Side-chain choices in a minibinder against archaeal Rpo5

The target is the archaeal DNA-directed RNA polymerase subunit Rpo5: MAAKKEFDIFTHELVPEHRILSEEEKEELLRKYRIKISQLPQIKASDPAVVALGAKPGDVLEIKRKSPTAGYYYYYRLVVED

The starting design is a 66-residue minibinder: SNEEEEREEIDELVEKIIIVLDKLVLKGKISEQTRIDTIKNVFAMLGRESAEVFRKVYEYYESLLQ

In silico complex, binder last:
């Protein structure tokens, strides 16, 4: 029986477009854009994508977005408390 | 591929926009709040707009340096 493989998070449709940035990646993002972390677009900790990733307030998510001309591009959000 | 080239062009234009906005603040041509608001708009454009739109934004602000 292969039933246990069915819990692979990568077959779950809620996950495929989000990643939590490392602290180094977060710092580089803020430096690149010359902004404070509070100036990023936000996402609530209760959002299903945040919950599925195990992300917490203060984490920055990298979101892969389908683009009309570039195939894909990256977008970023700060996890904040509800 | 053309899509990869487009992504690289957008990356370059975003960097140029960030740099020109900083120069404009230093020269007193725009406020710090205008710089921040513009960067928020650039975030909103990521993944939605073509490189041409980013180029138009860059060219507008670059022209203000002159």
């Amino acid at each position: 029986m292969a039933a246990k493989k069915e819990f692979d998070i990568f077959t779950h449709e809620l996950v495929p477009e989000h990643r939590i940035l490392s602290e180094e990646e977060k710092e580089e993002l803020l430096r690149k854009y010359r902004i404070k972390i509070s100036q990023l677009p936000q996402i609530k900790a209760s959002d299903p994508a945040v919950v599925a990733l195990g992300a917490k307030p203060g984490d920055v998510l990298e979101i892969k977005r389908k683009s009309p001309t570039a195939g894909y591009y990256y977008y970023y959000r700060l996890v904040v408390e509800d | 591929s053309n899509e990869e080239e487009e992504r690289e062009e957008i990356d370059e234009l975003v960097e140029k926009i960030i740099i020109v906005l900083d120069k404009l603040v230093l020269k007193g041509k725009i406020s710090e709040q205008t710089r921040i608001d513009t960067i928020k708009n650039v975030f909103a454009m990521l993944g939605r707009e073509s490189a041409e739109v980013f180029r138009k934004v860059y060219e507008y602000y670059e022209s203000l340096l002159q």

One side of the site on Rpo5 consists of helix and loop residues from Lys32 to Pro41. The other consists of strand residues Arg65, Lys66 and Tyr72 to Tyr76, with the loop between them. The binder meets this surface with helix 1, helix 2 and the loop that follows helix 2.

All structures and binding outcomes here are computed, and none is measured. Each variant is made from the best design so far, the incumbent, and compared with it.

Adding E3V and S50E to the binder should make binding far weaker. Binder Glu3 lies against target Ala70 and Gly71, while Ser50 only grazes target Thr69. The variant cannot be placed reliably on the target, and either mutation could be responsible.

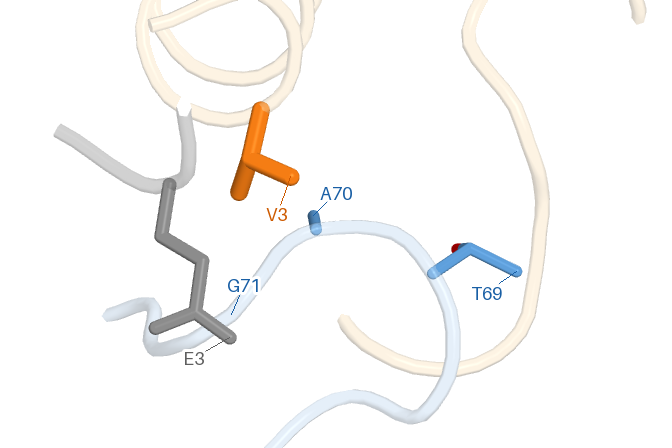
Close-up of E3V, with the old side chain in gray, the new one in orange, and target Thr69, Ala70 and Gly71 in blue. These views use one predicted model apiece and draw its polar contacts as dashes; the discussion ignores those that don't recur across predictions.

Predicted binding by the R7N, F43L variant trails that of the incumbent. Binder Arg7 hydrogen-bonds to the backbone of target Ala70 and rests against Tyr72 and Tyr73, while binder Phe43 covers target Tyr33, Ile35, Leu40 and Pro41. The smaller replacements may fall short of these partners, but there is no dependable model of the complex to check.

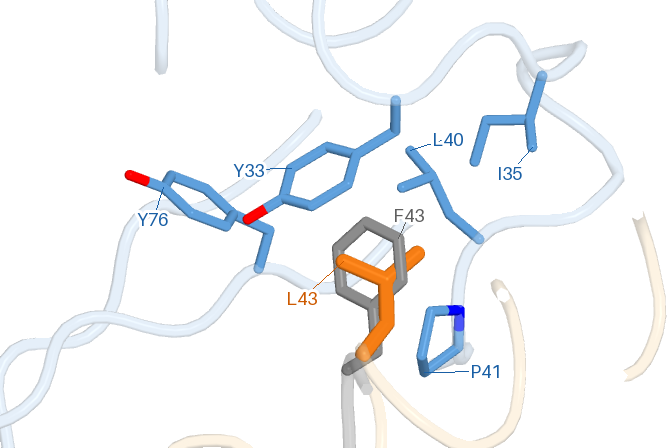
F43L beside target Tyr33, Ile35, Leu40, Pro41 and Tyr76.

With E6Y on the binder, computed affinity falls far below the incumbent's. Binder Glu6 hydrogen-bonds to target Thr69 and touches Ala70. Tyrosine may be too bulky beside this target loop, although the variant's placement is uncertain.

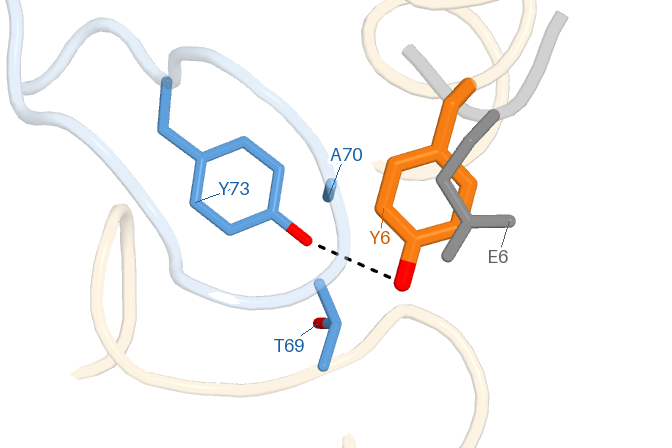
E6Y with target Thr69, Ala70 and Tyr73.

Introducing D22E should weaken binding greatly. Asp22, in binder helix 1, forms a salt bridge with target Arg34. Glutamate keeps the charge and adds just one methylene, yet no convincing bound arrangement emerges, which suggests that the bridge depends on reach as well as charge.

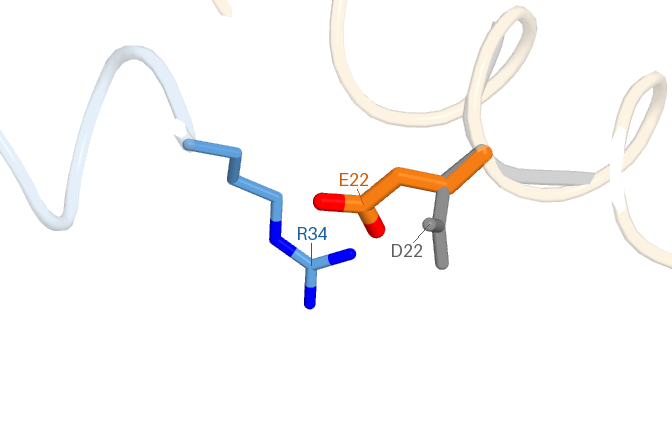
D22E laid onto the incumbent's pose, beside target Arg34.

Modelled binding by the G47P variant lags far behind the incumbent's. Gly47, in the binder loop, only brushes target Arg65 through Pro68 and Tyr73. The new contacts are unresolved, but proline may forbid a backbone conformation that glycine allows.

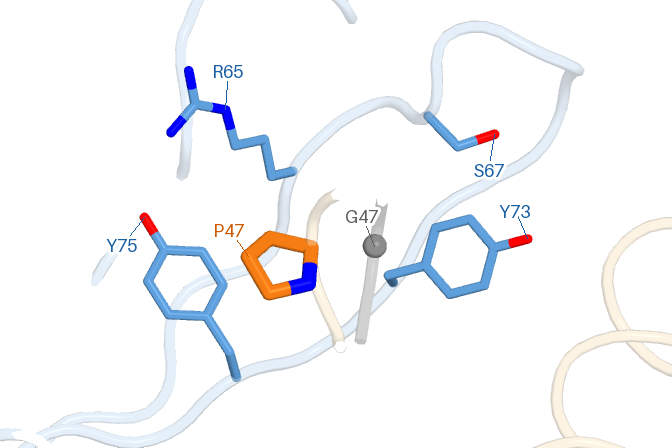
G47P near target Arg65, Ser67, Tyr73 and Tyr75.

With R48E on the binder, predicted affinity decreases. Arg48 of the binder loop sits close to target Arg65, a like charge, whereas Glu48 lies against that residue and forms a salt bridge with it. The contacts look more favorable and so do not explain the loss.

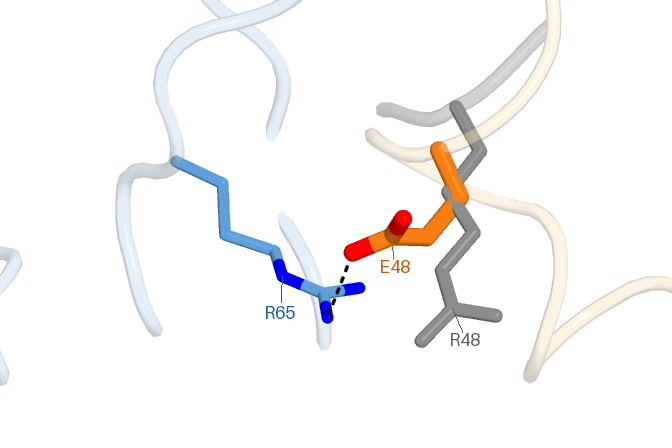
R48E beside target Arg65.

Adding E3H and R48W should make binding much weaker. The mutations alter the binder both where Glu3 meets target Ala70 and Gly71 and where Arg48 approaches target Arg65. The complex is too uncertain to interpret, and the two effects cannot be separated.

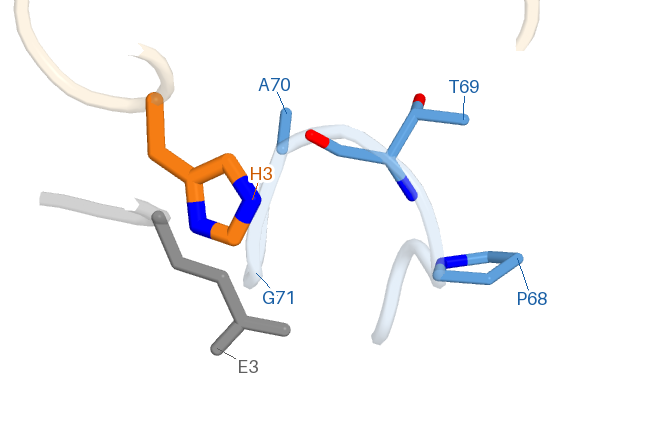
E3H with target Pro68, Thr69, Ala70 and Gly71.

Predicted binding by the E8K, V42L variant surpasses that of the incumbent, and both mutations are carried forward. Neither position 8 in binder helix 1 nor position 42 in helix 2 touches the target consistently, before or after. An effect on the binder's own packing or charge is possible, but the contacts offer no explanation, and neither mutation can take the credit alone.

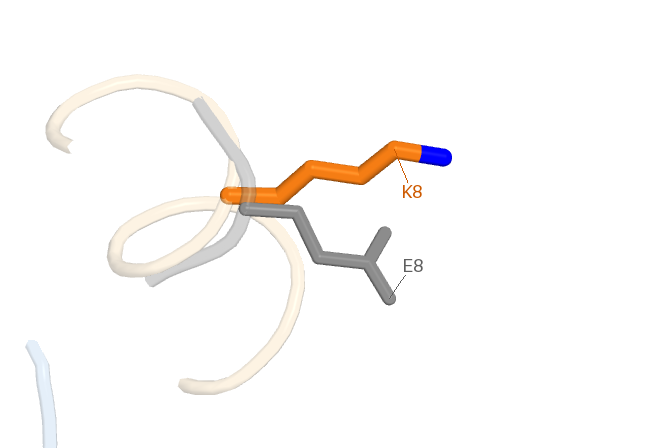
E8K, with no target residue close enough to be drawn.

With D11N on the binder, computed affinity drops sharply against the new incumbent. Asp11, in binder helix 1, lies against target Tyr73 and hydrogen-bonds to it. Asparagine is about the same size but neutral, and the variant finds no well-defined position on the target. A plausible reason is that a carboxylate accepts a hydrogen bond from a tyrosine hydroxyl more strongly than an amide does.

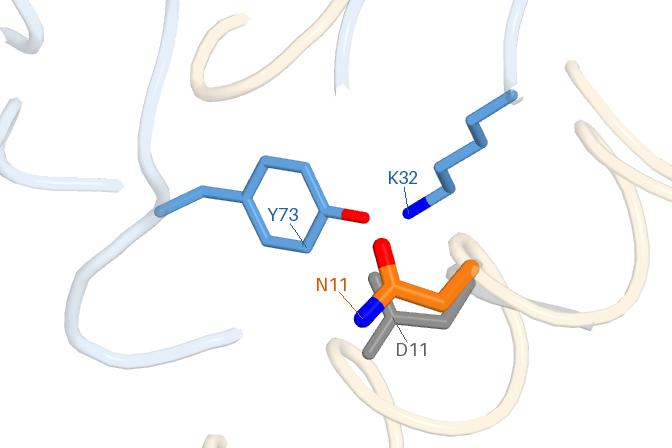
D11N laid onto the incumbent's pose, with target Lys32 and Tyr73.

Introducing I18L should weaken binding. Ile18, in binder helix 1, contacts target Tyr33 and Arg34, whereas leucine keeps only Tyr33. Binder Phe43 also loses a contact with target Tyr76. Since isoleucine and leucine are isomers, shape is a likelier cause than hydrophobicity.

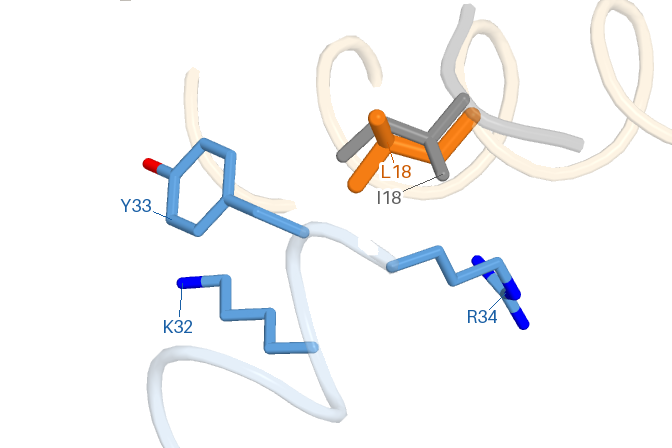
I18L beside target Lys32, Tyr33 and Arg34.

Modelled binding by the F43M variant exceeds that of the incumbent, which it replaces. Phe43, in binder helix 2, touches target Tyr33, Ile35, Leu40, Pro41 and Tyr76, and methionine keeps all but Ile35. Its flexible, nonpolar chain may settle into this hydrophobic patch more comfortably than a rigid ring.

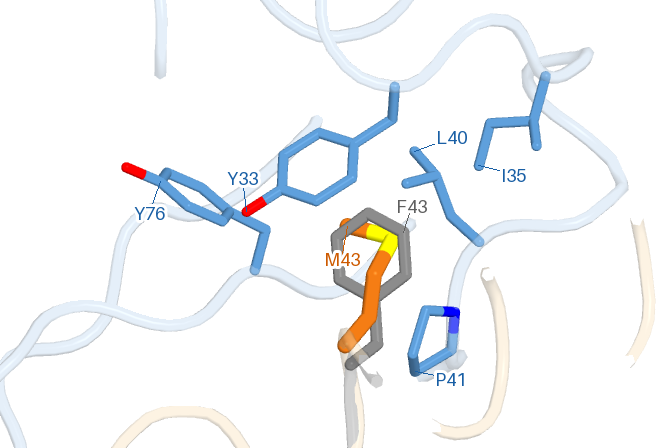
F43M among target Tyr33, Ile35, Leu40, Pro41 and Tyr76.

With I18P on the binder, predicted affinity increases, and this variant becomes the incumbent. Proline retains the contacts with target Tyr33 and Arg34. Elsewhere, binder Glu15 now reaches target Lys32, binder Leu42 reaches target Tyr33, and binder Leu46 reaches target Tyr76. Proline usually disrupts a helix because it lacks a backbone amide hydrogen, but here its compact ring, or a small bend, may let the binder sit closer.

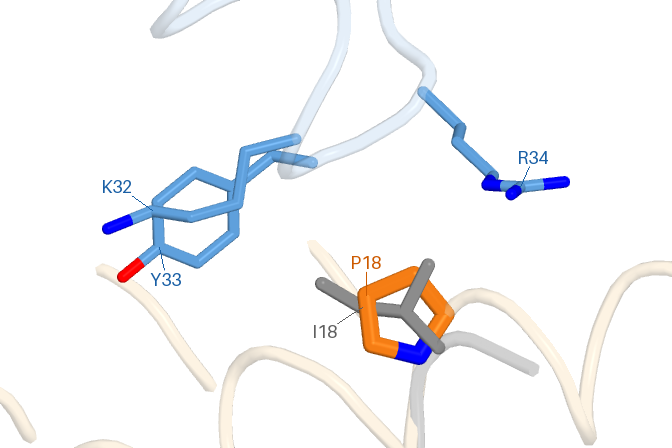
I18P beside target Lys32, Tyr33 and Arg34.

Adding R7M should make binding far weaker. Methionine cannot replace the hydrogen bond from binder Arg7 to the backbone of target Ala70, and it only skims Ala70, Tyr72 and Tyr73. Binder Leu42, Leu46 and Ser50 also lose touch with target Tyr33, Tyr76 and Thr69, respectively. The arginine therefore seems to help seat the wider interface.

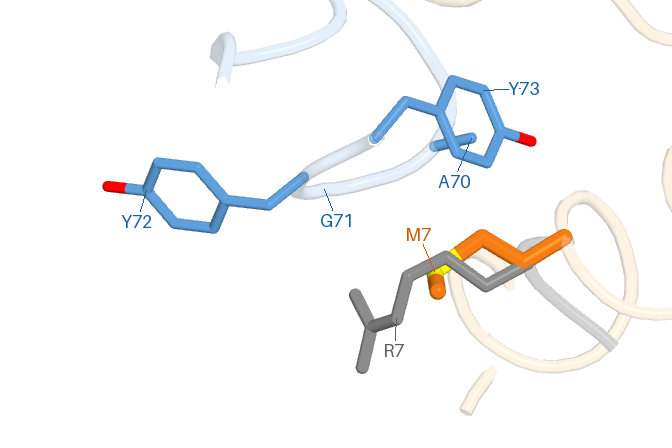
R7M with target Ala70, Gly71, Tyr72 and Tyr73.

Computed binding by the L42A variant resembles that of the incumbent, so Leu42 stays. Alanine gives up the contact with target Tyr33, and binder Lys40 parts from target Gln39. Both contacts appear dispensable, which also cautions against attributing the I18P gain to the Leu42 contact.

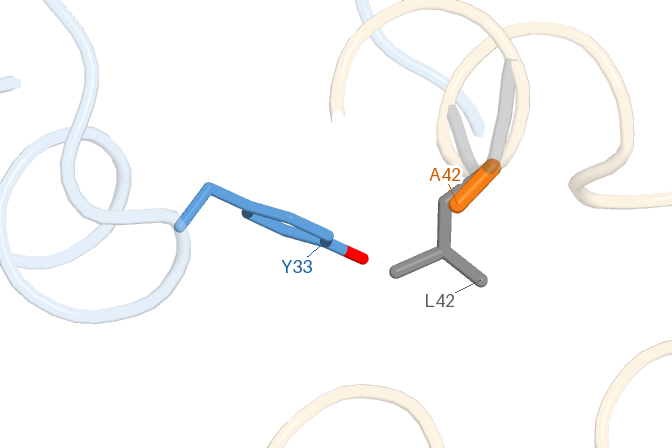
L42A beside target Tyr33.

With I36H on the binder, predicted affinity falls steeply. Ile36, in binder helix 2, rests against target Gln39, and histidine keeps that contact while adding a backbone hydrogen bond. Binder Glu15 gains a salt bridge with target Lys32, and binder Ile19 and Ile39 reach target Arg34 and Gln39, respectively. However, binder Ile39 and Leu42 both leave target Tyr33. Since the Leu42 contact seems dispensable, a broader shift of helix 2 away from that tyrosine may be what outweighs the gains.

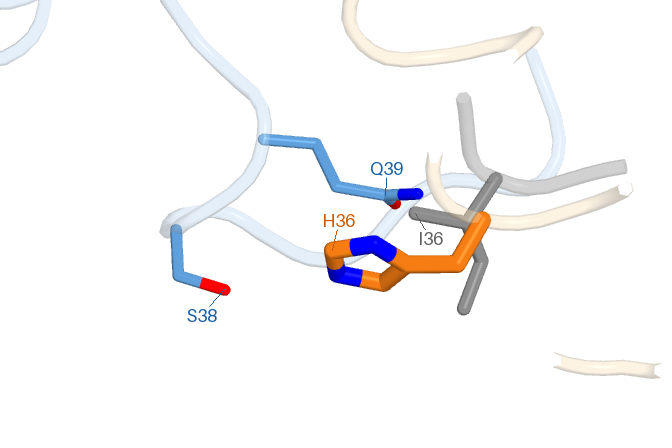
I36H with target Ser38 and Gln39.

Introducing P18L should weaken binding greatly. Leucine still touches target Tyr33 and Arg34, but the contacts that binder Glu15, Leu42 and Leu46 gained with proline disappear. Leucine thus trails both isoleucine and proline in the predictions, which fits the idea that this position controls how the surrounding surface is seated.

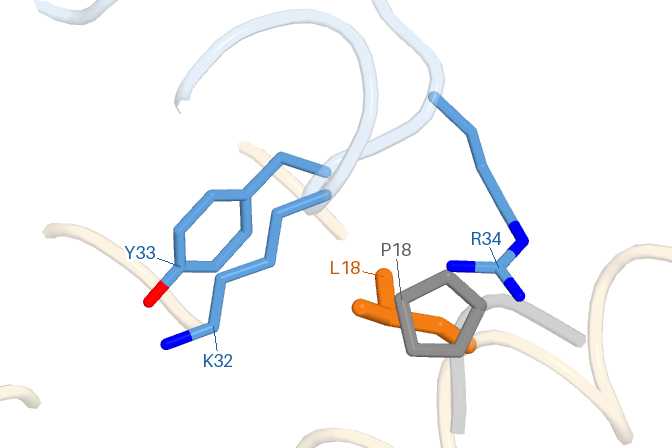
P18L beside target Lys32, Tyr33 and Arg34.

Modelled binding by the E6H, E15D variant is about level with the incumbent's, and neither mutation is kept. Like glutamate, binder His6 hydrogen-bonds to target Thr69 and lies against Thr69 and Ala70. The shorter Asp15 hardly reaches target Lys32, and binder Ser50 loses its contact with Thr69. Read alongside E6Y, this suggests that position 6 needs a hydrogen-bonding group of moderate size more than a negative charge.

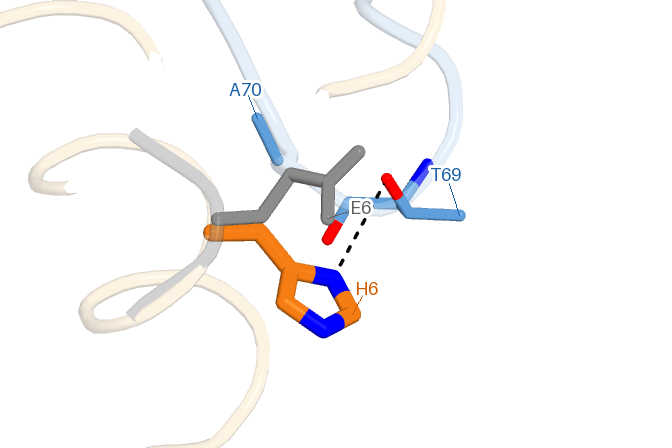
E6H with target Thr69 and Ala70.

With L46F and R48Y on the binder, computed affinity is much lower than the incumbent's. In the binder loop, Leu46 nestles against target Tyr73, Tyr75 and Tyr76, and Arg48 lies against target Arg65. Two aromatic rings may crowd this area, but the variant has no trustworthy bound structure and neither mutation is tested alone.

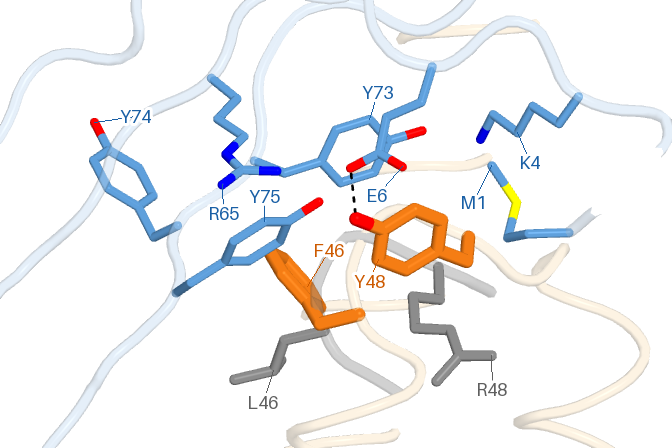
L46F and R48Y with nearby target residues, including Arg65, Tyr73, Tyr74 and Tyr75.

Adding I39N and L46K should make binding far weaker. Binder Ile39 contacts target Tyr33 and Ile35, and binder Leu46 sits on the target's strand tyrosines. The new contacts cannot be assigned with confidence. Burying an amide or a charge in place of a hydrocarbon is generally costly, so either mutation could account for the loss.

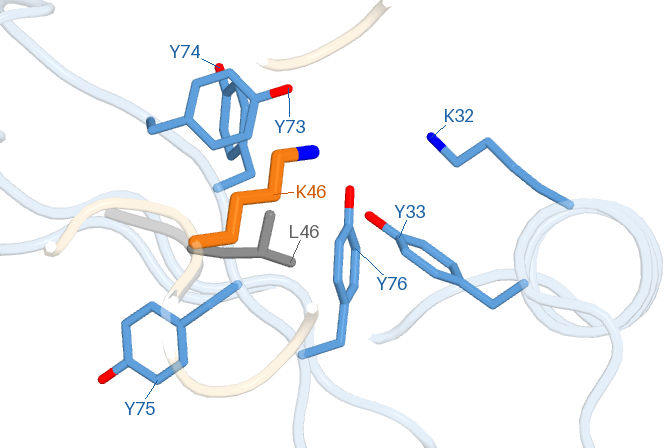
L46K laid onto the incumbent's pose, with target Lys32, Tyr33 and Tyr73 to Tyr76.

The best design overall carries E8K, I18P, V42L and F43M. Its interface is modelled with confidence, and its predicted binding is far better than that of the start.

Its sequence is: SNEEEERKEIDELVEKIPIVLDKLVLKGKISEQTRIDTIKNLMAMLGRESAEVFRKVYEYYESLLQ

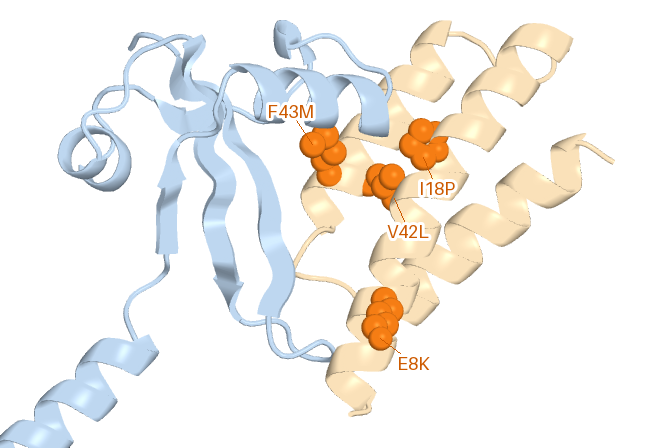
The whole final complex, with the target in pale blue, the binder in pale orange, and the side chains that differ from the start as orange spheres.

Against Rpo5, the predictions favor precisely matched polar groups along binder helix 1: Arg7 for the backbone of target Ala70, Asp11 for target Tyr73, and Asp22 for target Arg34. Even conservative replacements of the aspartates are costly. At binder position 6, glutamate, or apparently histidine, suits target Thr69, while tyrosine is best avoided.

Around target Tyr33 and the strand tyrosines, the predictions favor nonpolar side chains of particular shapes. On the binder, that means proline over isoleucine over leucine at 18, methionine over phenylalanine at 43 and, beside target Gln39, isoleucine over histidine at 36. Binder Ile39 and Leu46 look worth keeping, as does Glu3, though the evidence comes only from paired mutations. Lys8 and Leu42 are favored as a pair, but position 42 tolerates alanine. In the binder loop, the predictions favor keeping Gly47 rather than proline and Arg48 rather than glutamate, however attractive a salt bridge with target Arg65 looks.